# Reshaping a nanobody against a bacterial type I deoxyribonuclease

A tryptophan sits in a loop at this binding site, near a stretch of helical surface rich in leucine and alanine. It belongs to the target, a bacterial type I site-specific deoxyribonuclease, possibly just one domain of it. All structures and binding effects here were computed rather than measured, and may be mistaken.

Target sequence: MSPAAAPPATAAGPLTVALRLVADRIPRLRIQEGRISEQDTKRILITPAVEALGWDILDIDKVRNEYRHNSADNPVDYALFLNRSPVLFVEAKPLGHSLNDRKWIVQTINYANAAGVDWCVLTNGAEWRIYI

Starting nanobody: QVQLQESGGGLVQAGGSLRLSCAASGSISSLKNTGWYRQAPGKQREFVAISIGSLTYYAGSVKGRFTISRDNAKNTVYLQMNSLEPEDTAVYYCNVILNGQAYWGQGTQVTVSA

A model of the two together, with the target as the first chain:
Amino acid sequence: MSPAAAPPATAAGPLTVALRLVADRIPRLRIQEGRISEQDTKRILITPAVEALGWDILDIDKVRNEYRHNSADNPVDYALFLNRSPVLFVEAKPLGHSLNDRKWIVQTINYANAAGVDWCVLTNGAEWRIYI
Amino acid sequence: QVQLQESGGGLVQAGGSLRLSCAASGSISSLKNTGWYRQAPGKQREFVAISIGSLTYYAGSVKGRFTISRDNAKNTVYLQMNSLEPEDTAVYYCNVILNGQAYWGQGTQVTVSA
Repeated sequence: MSPAAAPPATAAGPLTVALRLVADRIPRLRIQEGRISEQDTKRILITPAVEALGWDILDIDKVRNEYRHNSADNPVDYALFLNRSPVLFVEAKPLGHSLNDRKWIVQTINYANAAGVDWCVLTNGAEWRIYI
Repeated sequence: QVQLQESGGGLVQAGGSLRLSCAASGSISSLKNTGWYRQAPGKQREFVAISIGSLTYYAGSVKGRFTISRDNAKNTVYLQMNSLEPEDTAVYYCNVILNGQAYWGQGTQVTVSA
């Protein structure tokens, strides 16, 4: 067993490496006839990125898709949980979709406020925007 | 809080094999993002193998020779290293990412003699 100190800092930490590996899929998808569907974007880019951040997508207590905090809400694409409470909502758009208009996240922000969720994310798989 | 304990390093002749283990303990719910990194003398730390969900990724220099695996029941991550070369000599570090946080082991020395 080595008595050495913790590993030295690198230019790319493990989160960055993991997300880079998912992002390497993007150029090939863009070449294949432009943009892909929202469902394909979720499957190929967004869900793997959530997994890369260490969330167990198969654990219903940690990650829910199409989540409604209140039964009358429209669903959010992803809700991430800690200690049985939602902590992050994610709204997905197709890979080729521009994220520049705030209208794409407004409903999700309203749902997050009502649920006590501090963080919302809007993403098309290539670009990730964080709202507080 | 997660604690990682590596084992399985040592001295081996070129062409040999070693299996590294990384036992995770503490407040761990799953091993969905796990990996191995290494640092050779005088070099920056580099990734070796990463397992994310059902997908695995390898550095080009180890692809086909090294295999990452895990046993979720034992909260243990493995690195099977075959056809070892002197250039594989390094301190090997286990890494787990859980709920957005990265956890590291203390490292285990692997030395491959010609």

Numbering is sequential along each chain, without an antibody scheme. Each mutant was made from the incumbent, the best design up to that point, and compared with it.

## Ile52 to Asp

The Ile52 to Asp mutant, set against the incumbent, was a weaker predicted binder. In CDR2, the isoleucine had rested against the target's Ala18, Glu51 and Ala52, whereas the mutant found no reliable binding position. Aspartate probably suffered from bringing a negative charge close to two methyl side chains and another acid.

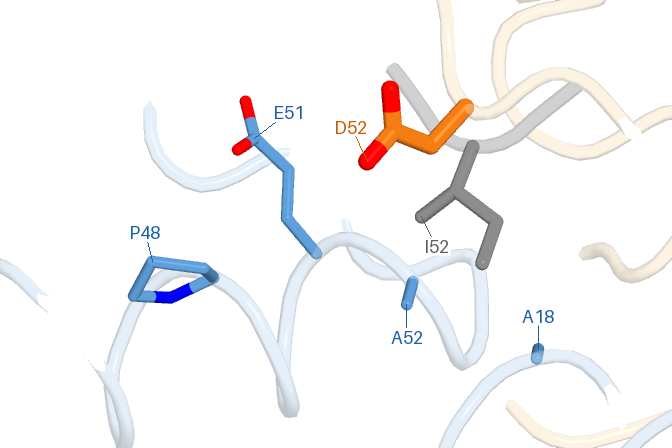
Ile52 to Asp near Ala18, Pro48, Glu51 and Ala52, with the old side chain gray, the new one orange and target residues blue. Throughout, dashed lines are the polar contacts of just the one model drawn; only those that persist from model to model count as bonds in the text.

## Gly100 to Phe

Our model estimated that Gly100 to Phe boosted binding. This CDR3 glycine had offered only a backbone hydrogen bond to the target's Leu53. Phenylalanine kept that bond and laid its ring against Leu53, Trp55, Leu80 and Leu88, apparently covering an unused hydrophobic patch. The mutant became the incumbent.

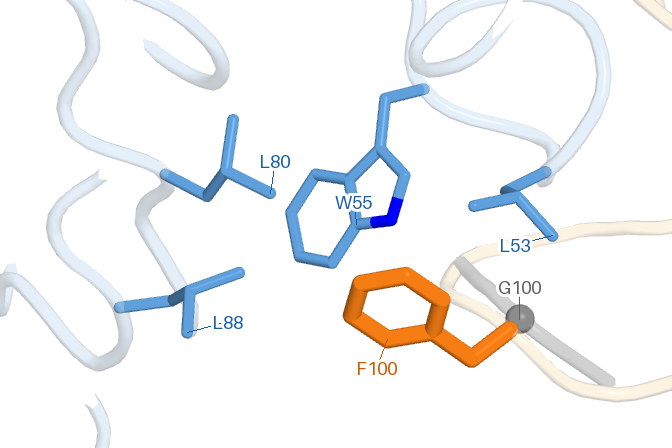
Gly100 to Phe with the target's Leu53, Trp55, Leu80 and Leu88.

## Ile97 to Trp

With Ile97 to Trp, the modelled complex seemed more loosely bound. The CDR3 isoleucine had touched the target's Pro14, Leu15, Leu53 and Gly54, of which tryptophan retained only Leu15. The nanobody shifted, gaining contacts with target Leu21 and Pro48, but its Asn99 lost a backbone hydrogen bond to Gly54 and its packing on Trp55 and Leu82. The bulky ring likely pushed the loop out of place.

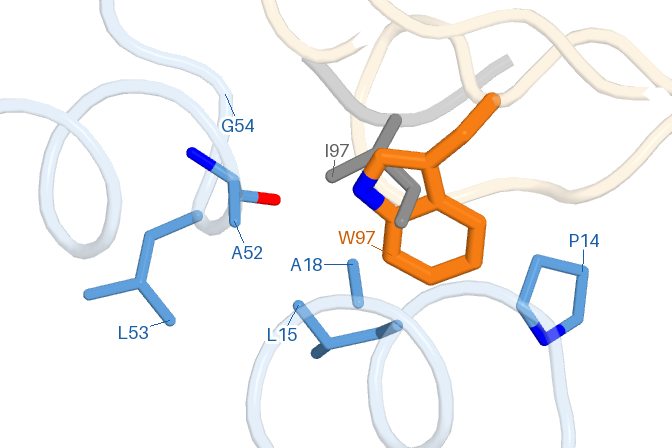
Ile97 to Trp amid the target's Pro14, Leu15, Leu53 and Gly54.

## Ile50 to Val

With the incumbent as the baseline, Ile50 to Val left predicted affinity about level. This CDR2 position exchanged contact with the target's Val17 for contact with Leu21. One hydrophobic partner seemed as useful as the other, and Ile50 stayed.

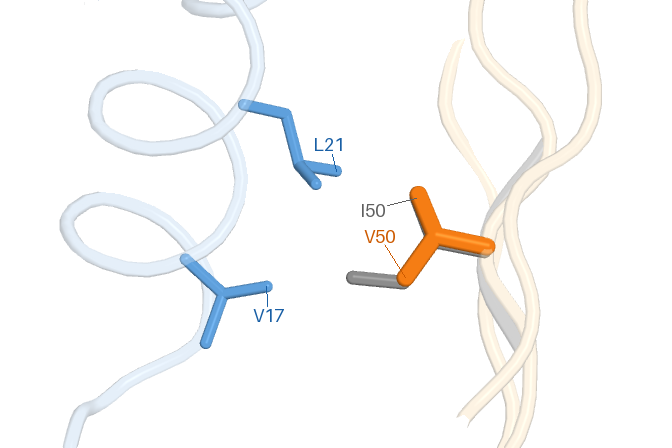
Ile50 to Val beside the target's Val17 and Leu21.

## Phe100 to Met

The Phe100 to Met mutant was expected to bind more weakly than the incumbent. Methionine preserved the hydrogen bond and packing with the target's Leu53 but lost Trp55, Leu80 and Leu88, and the nanobody's Asn99 also left Trp55. A slender, flexible chain seemed a poor substitute for a flat ring, even though both are hydrophobic.

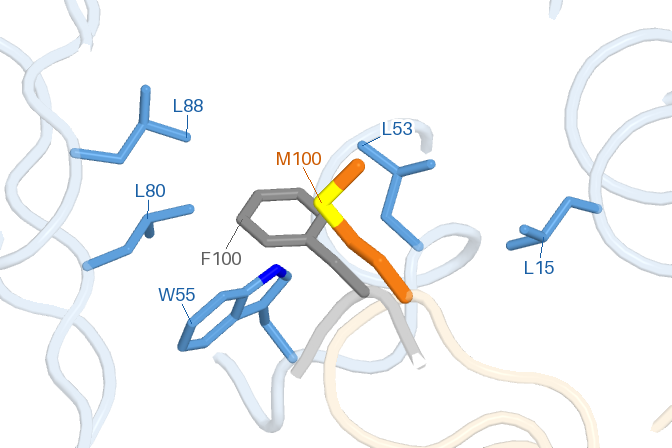
Phe100 to Met with the target's Leu53, Trp55, Leu80 and Leu88.

## Ile97 to Pro

Our model estimated that Ile97 to Pro greatly diminished binding. Isoleucine's contacts with target Pro14, Leu15, Leu53 and Gly54 gave way to a complex that could not be placed with confidence. Proline restricts the backbone and lacks an amide hydrogen, so it may have distorted CDR3 as well as removing packing.

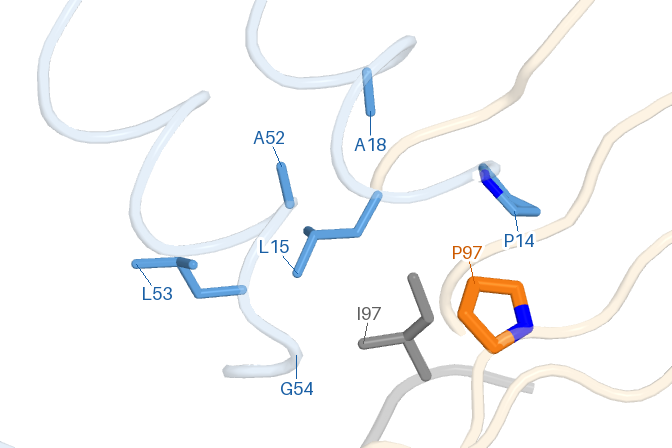
Ile97 to Pro amid the target's Pro14, Leu15, Leu53 and Gly54.

## Leu98 to Glu

With Leu98 to Glu, the predicted complex seemed about as tightly bound. Both side chains only grazed the target's Leu53 and Gly54. Despite lying between well-packed CDR3 residues, this position was probably exposed enough to tolerate a charge. Leu98 was retained.

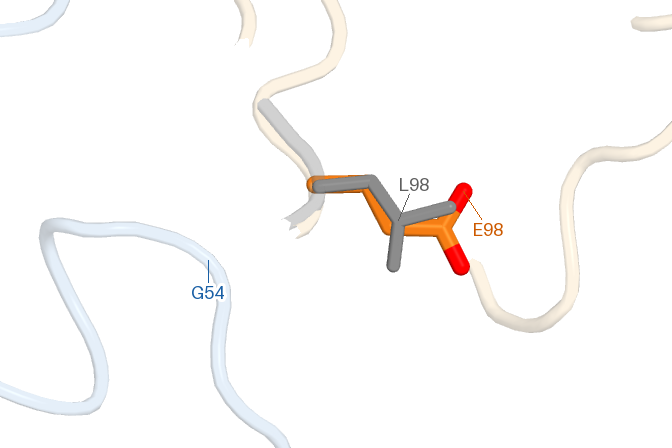
Leu98 to Glu near the target's Gly54.

## Ala102 to Tyr

Relative to the incumbent, Ala102 to Tyr lowered predicted affinity. The small CDR3 alanine had sat against the target's Pro14, while the tyrosine mutant had no dependable placement. There may have been too little room for a ring.

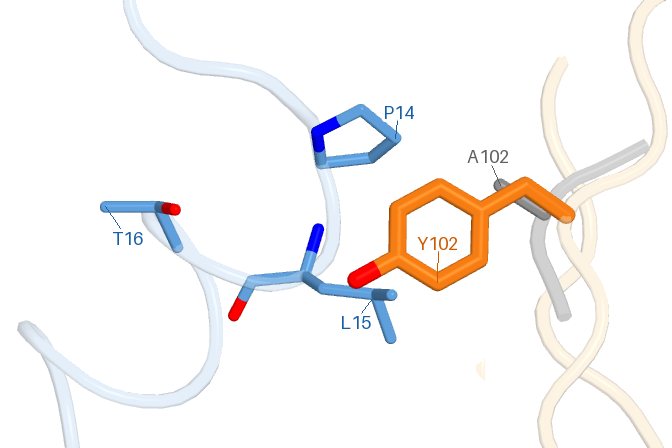
Ala102 to Tyr, laid onto the earlier design's pose, near the target's Pro14, Leu15 and Thr16.

## Leu55 to Val

The Leu55 to Val mutant was a stronger predicted binder than the incumbent, and replaced it. The CDR2 leucine had merely brushed the target's Arg25, and valine made no lasting contact with the target. The contacts did not explain this gain.

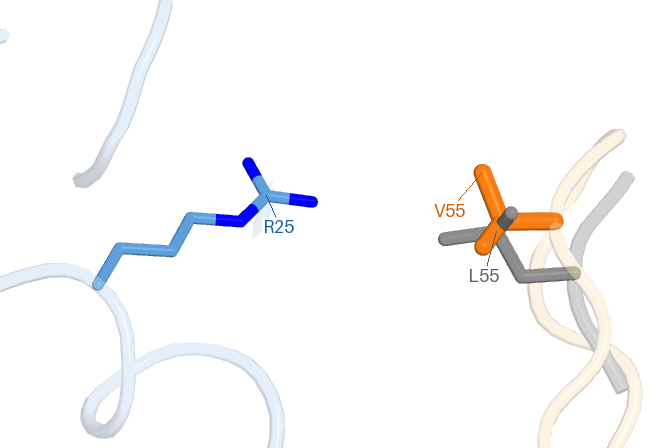
The nanobody's Leu55 to Val substitution near the target's Arg25.

## Phe100 to Trp

Our model estimated that Phe100 to Trp weakened binding. Tryptophan kept the backbone hydrogen bond and packed on target Leu53, Trp55 and Leu88, but missed Leu80. The nanobody's Ile97 also lost touch with Gly54. The patch appeared to favor phenylalanine's shape over a larger aromatic surface.

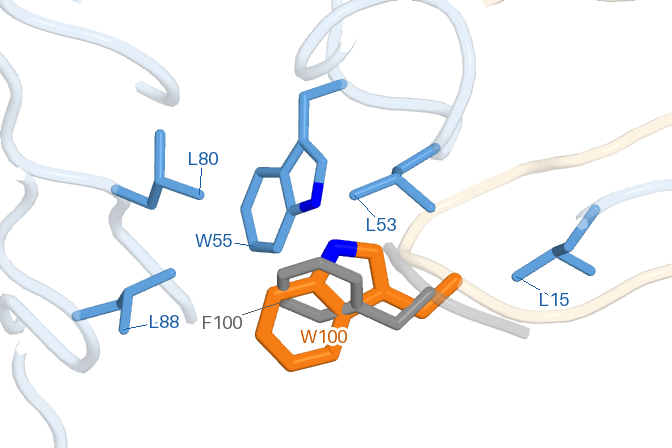
Phe100 to Trp with the target's Leu53, Trp55, Leu80 and Leu88.

## Ala102 to Gln

With Ala102 to Gln, the modelled complex seemed far more loosely bound. Glutamine still touched the target's Pro14, and the only contact lost was between nanobody Ile97 and target Gly54, too little to explain such a drop. Taken with the tyrosine mutant, the result suggested that position 102 needed to stay small.

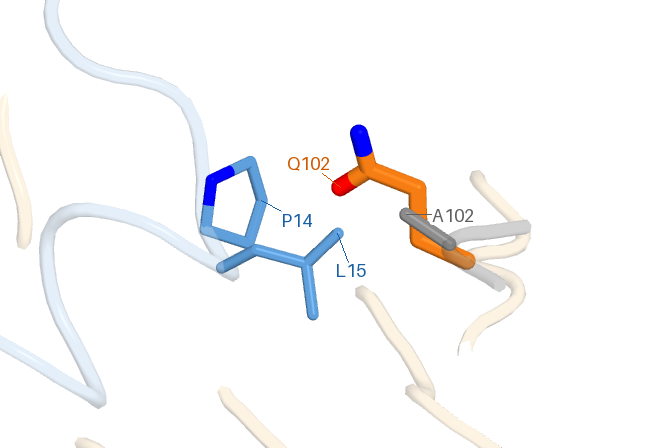
Ala102 to Gln beside the target's Pro14 and Leu15.

## Phe100 to Asp

Against the incumbent, Phe100 to Asp sharply lowered predicted affinity, and no credible binding arrangement emerged. The ring had covered target Leu53, Trp55, Leu80 and Leu88. A short carboxylate could not replace that packing and would presumably be costly to strip of water there.

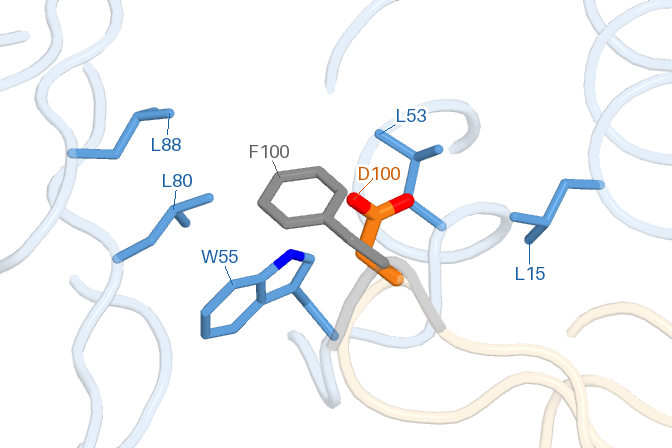
Phe100 to Asp with the target's Leu53, Trp55, Leu80 and Leu88.

## Tyr57 to Ser

The Tyr57 to Ser mutant was predicted to bind about as well as the incumbent. Serine maintained this CDR2 position's contact with target Leu21, while the nanobody's Ile50 gained Ala18 and its Ile97 lost Gly54. The ring appeared dispensable, but removing it brought no advantage, so Tyr57 remained.

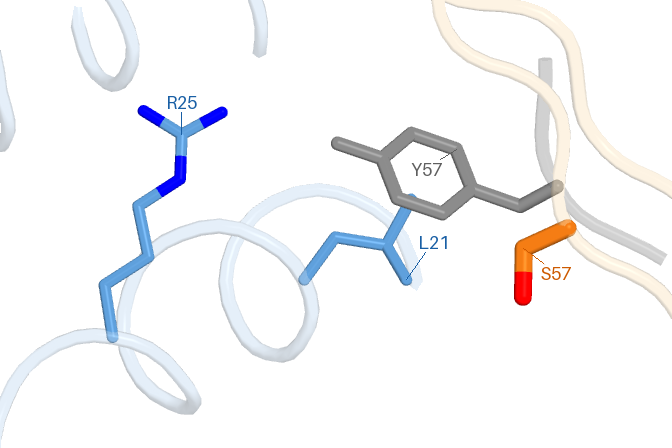
Tyr57 to Ser near the target's Leu21 and Arg25.

## Ser29 to His

Our model estimated that Ser29 to His made little difference to binding. In CDR1, serine had scarcely reached the target's Lys62, whereas histidine packed against it. An extra contact with a flexible lysine was apparently worth little here, and the substitution was not kept.

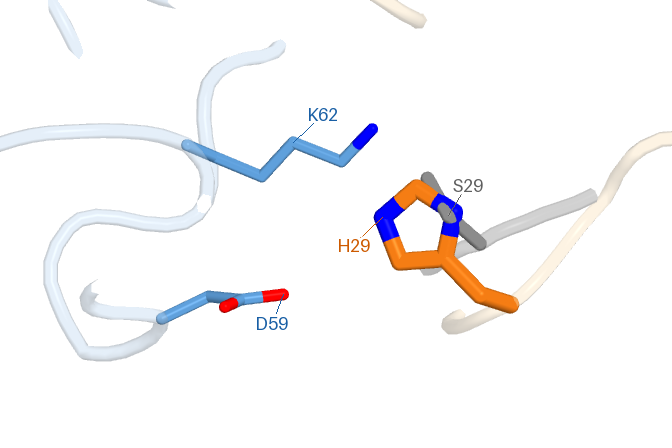
Ser29 to His near the target's Asp59 and Lys62.

## Asn99 to Phe

With Asn99 to Phe, the predicted complex seemed more tightly bound, making this mutant the incumbent. Phenylalanine preserved asparagine's backbone hydrogen bond to target Gly54 and its packing on Trp55 and Leu82, and also reached Lys62. Elsewhere, the nanobody's Lys32 gained Glu51 and its Ile97 lost Gly54. The ring probably suited the nonpolar neighbors, including lysine's hydrocarbon stem, better than an amide had.

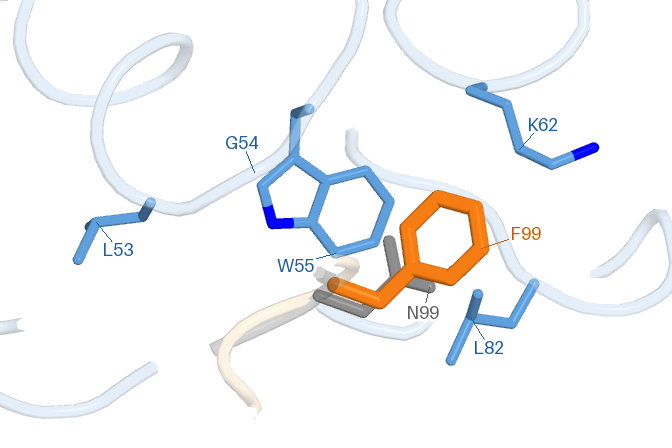
Asn99 to Phe with the target's Gly54, Trp55, Lys62 and Leu82.

## Ile97 to Lys

Compared with the incumbent, Ile97 to Lys lowered predicted affinity. Lysine kept target Leu15 and gained Ala18, but gave up Pro14 and Leu53. In CDR1, Asn33 moved its hydrogen bond from the backbone of target Ala52 to that of Glu51, and Lys32 lost its packing on Glu51. A long, charged chain seemed ill suited to this nonpolar recess.

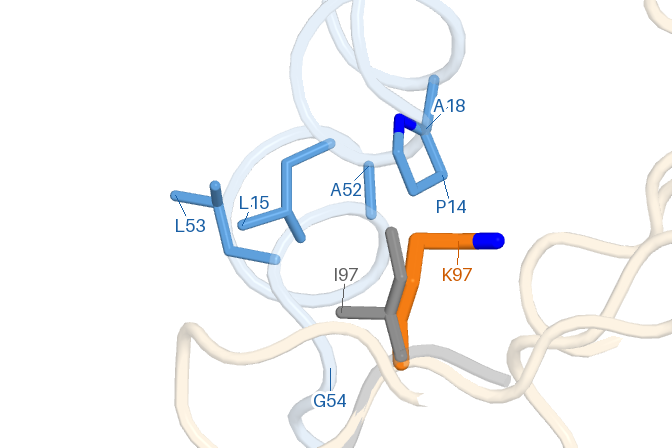
Ile97 to Lys amid the target's Pro14, Leu15, Ala18 and Leu53.

## The resulting design

The best design combined Gly100 to Phe, Leu55 to Val and Asn99 to Phe. It was predicted to bind far better than the starting nanobody, with a confidently modelled interface.

Final nanobody: QVQLQESGGGLVQAGGSLRLSCAASGSISSLKNTGWYRQAPGKQREFVAISIGSVTYYAGSVKGRFTISRDNAKNTVYLQMNSLEPEDTAVYYCNVILFFQAYWGQGTQVTVSA

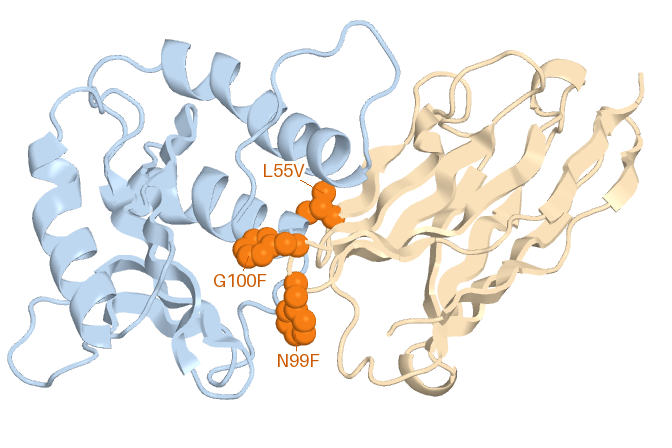
The whole final complex, with the target pale blue, the nanobody pale orange and side chains that differ from the start as orange spheres.

## What this target wants

The predictions favored an interface carried by CDR3, with phenylalanines at nanobody positions 99 and 100 packing around the target's Trp55 and nearby leucines, while their backbones hydrogen-bonded to Gly54 and Leu53. At position 100, phenylalanine outdid smaller, more flexible, larger and charged alternatives. Compact nonpolar side chains were preferred at the other sensitive positions: isoleucine at 97 and 52, and alanine at 102. Valine was favored over leucine at nanobody position 55, for unclear reasons.

In the final model, the nanobody's Lys32 also formed a salt bridge with target Asp56, and framework residues rested on Pro14 and Val17, though these roles went untested. Nanobody positions 29, 50, 57 and 98 each tolerated the one substitution tried. The predictions argued against charge at 52, 97 or 100, proline at 97, and extra bulk at 97 or 102.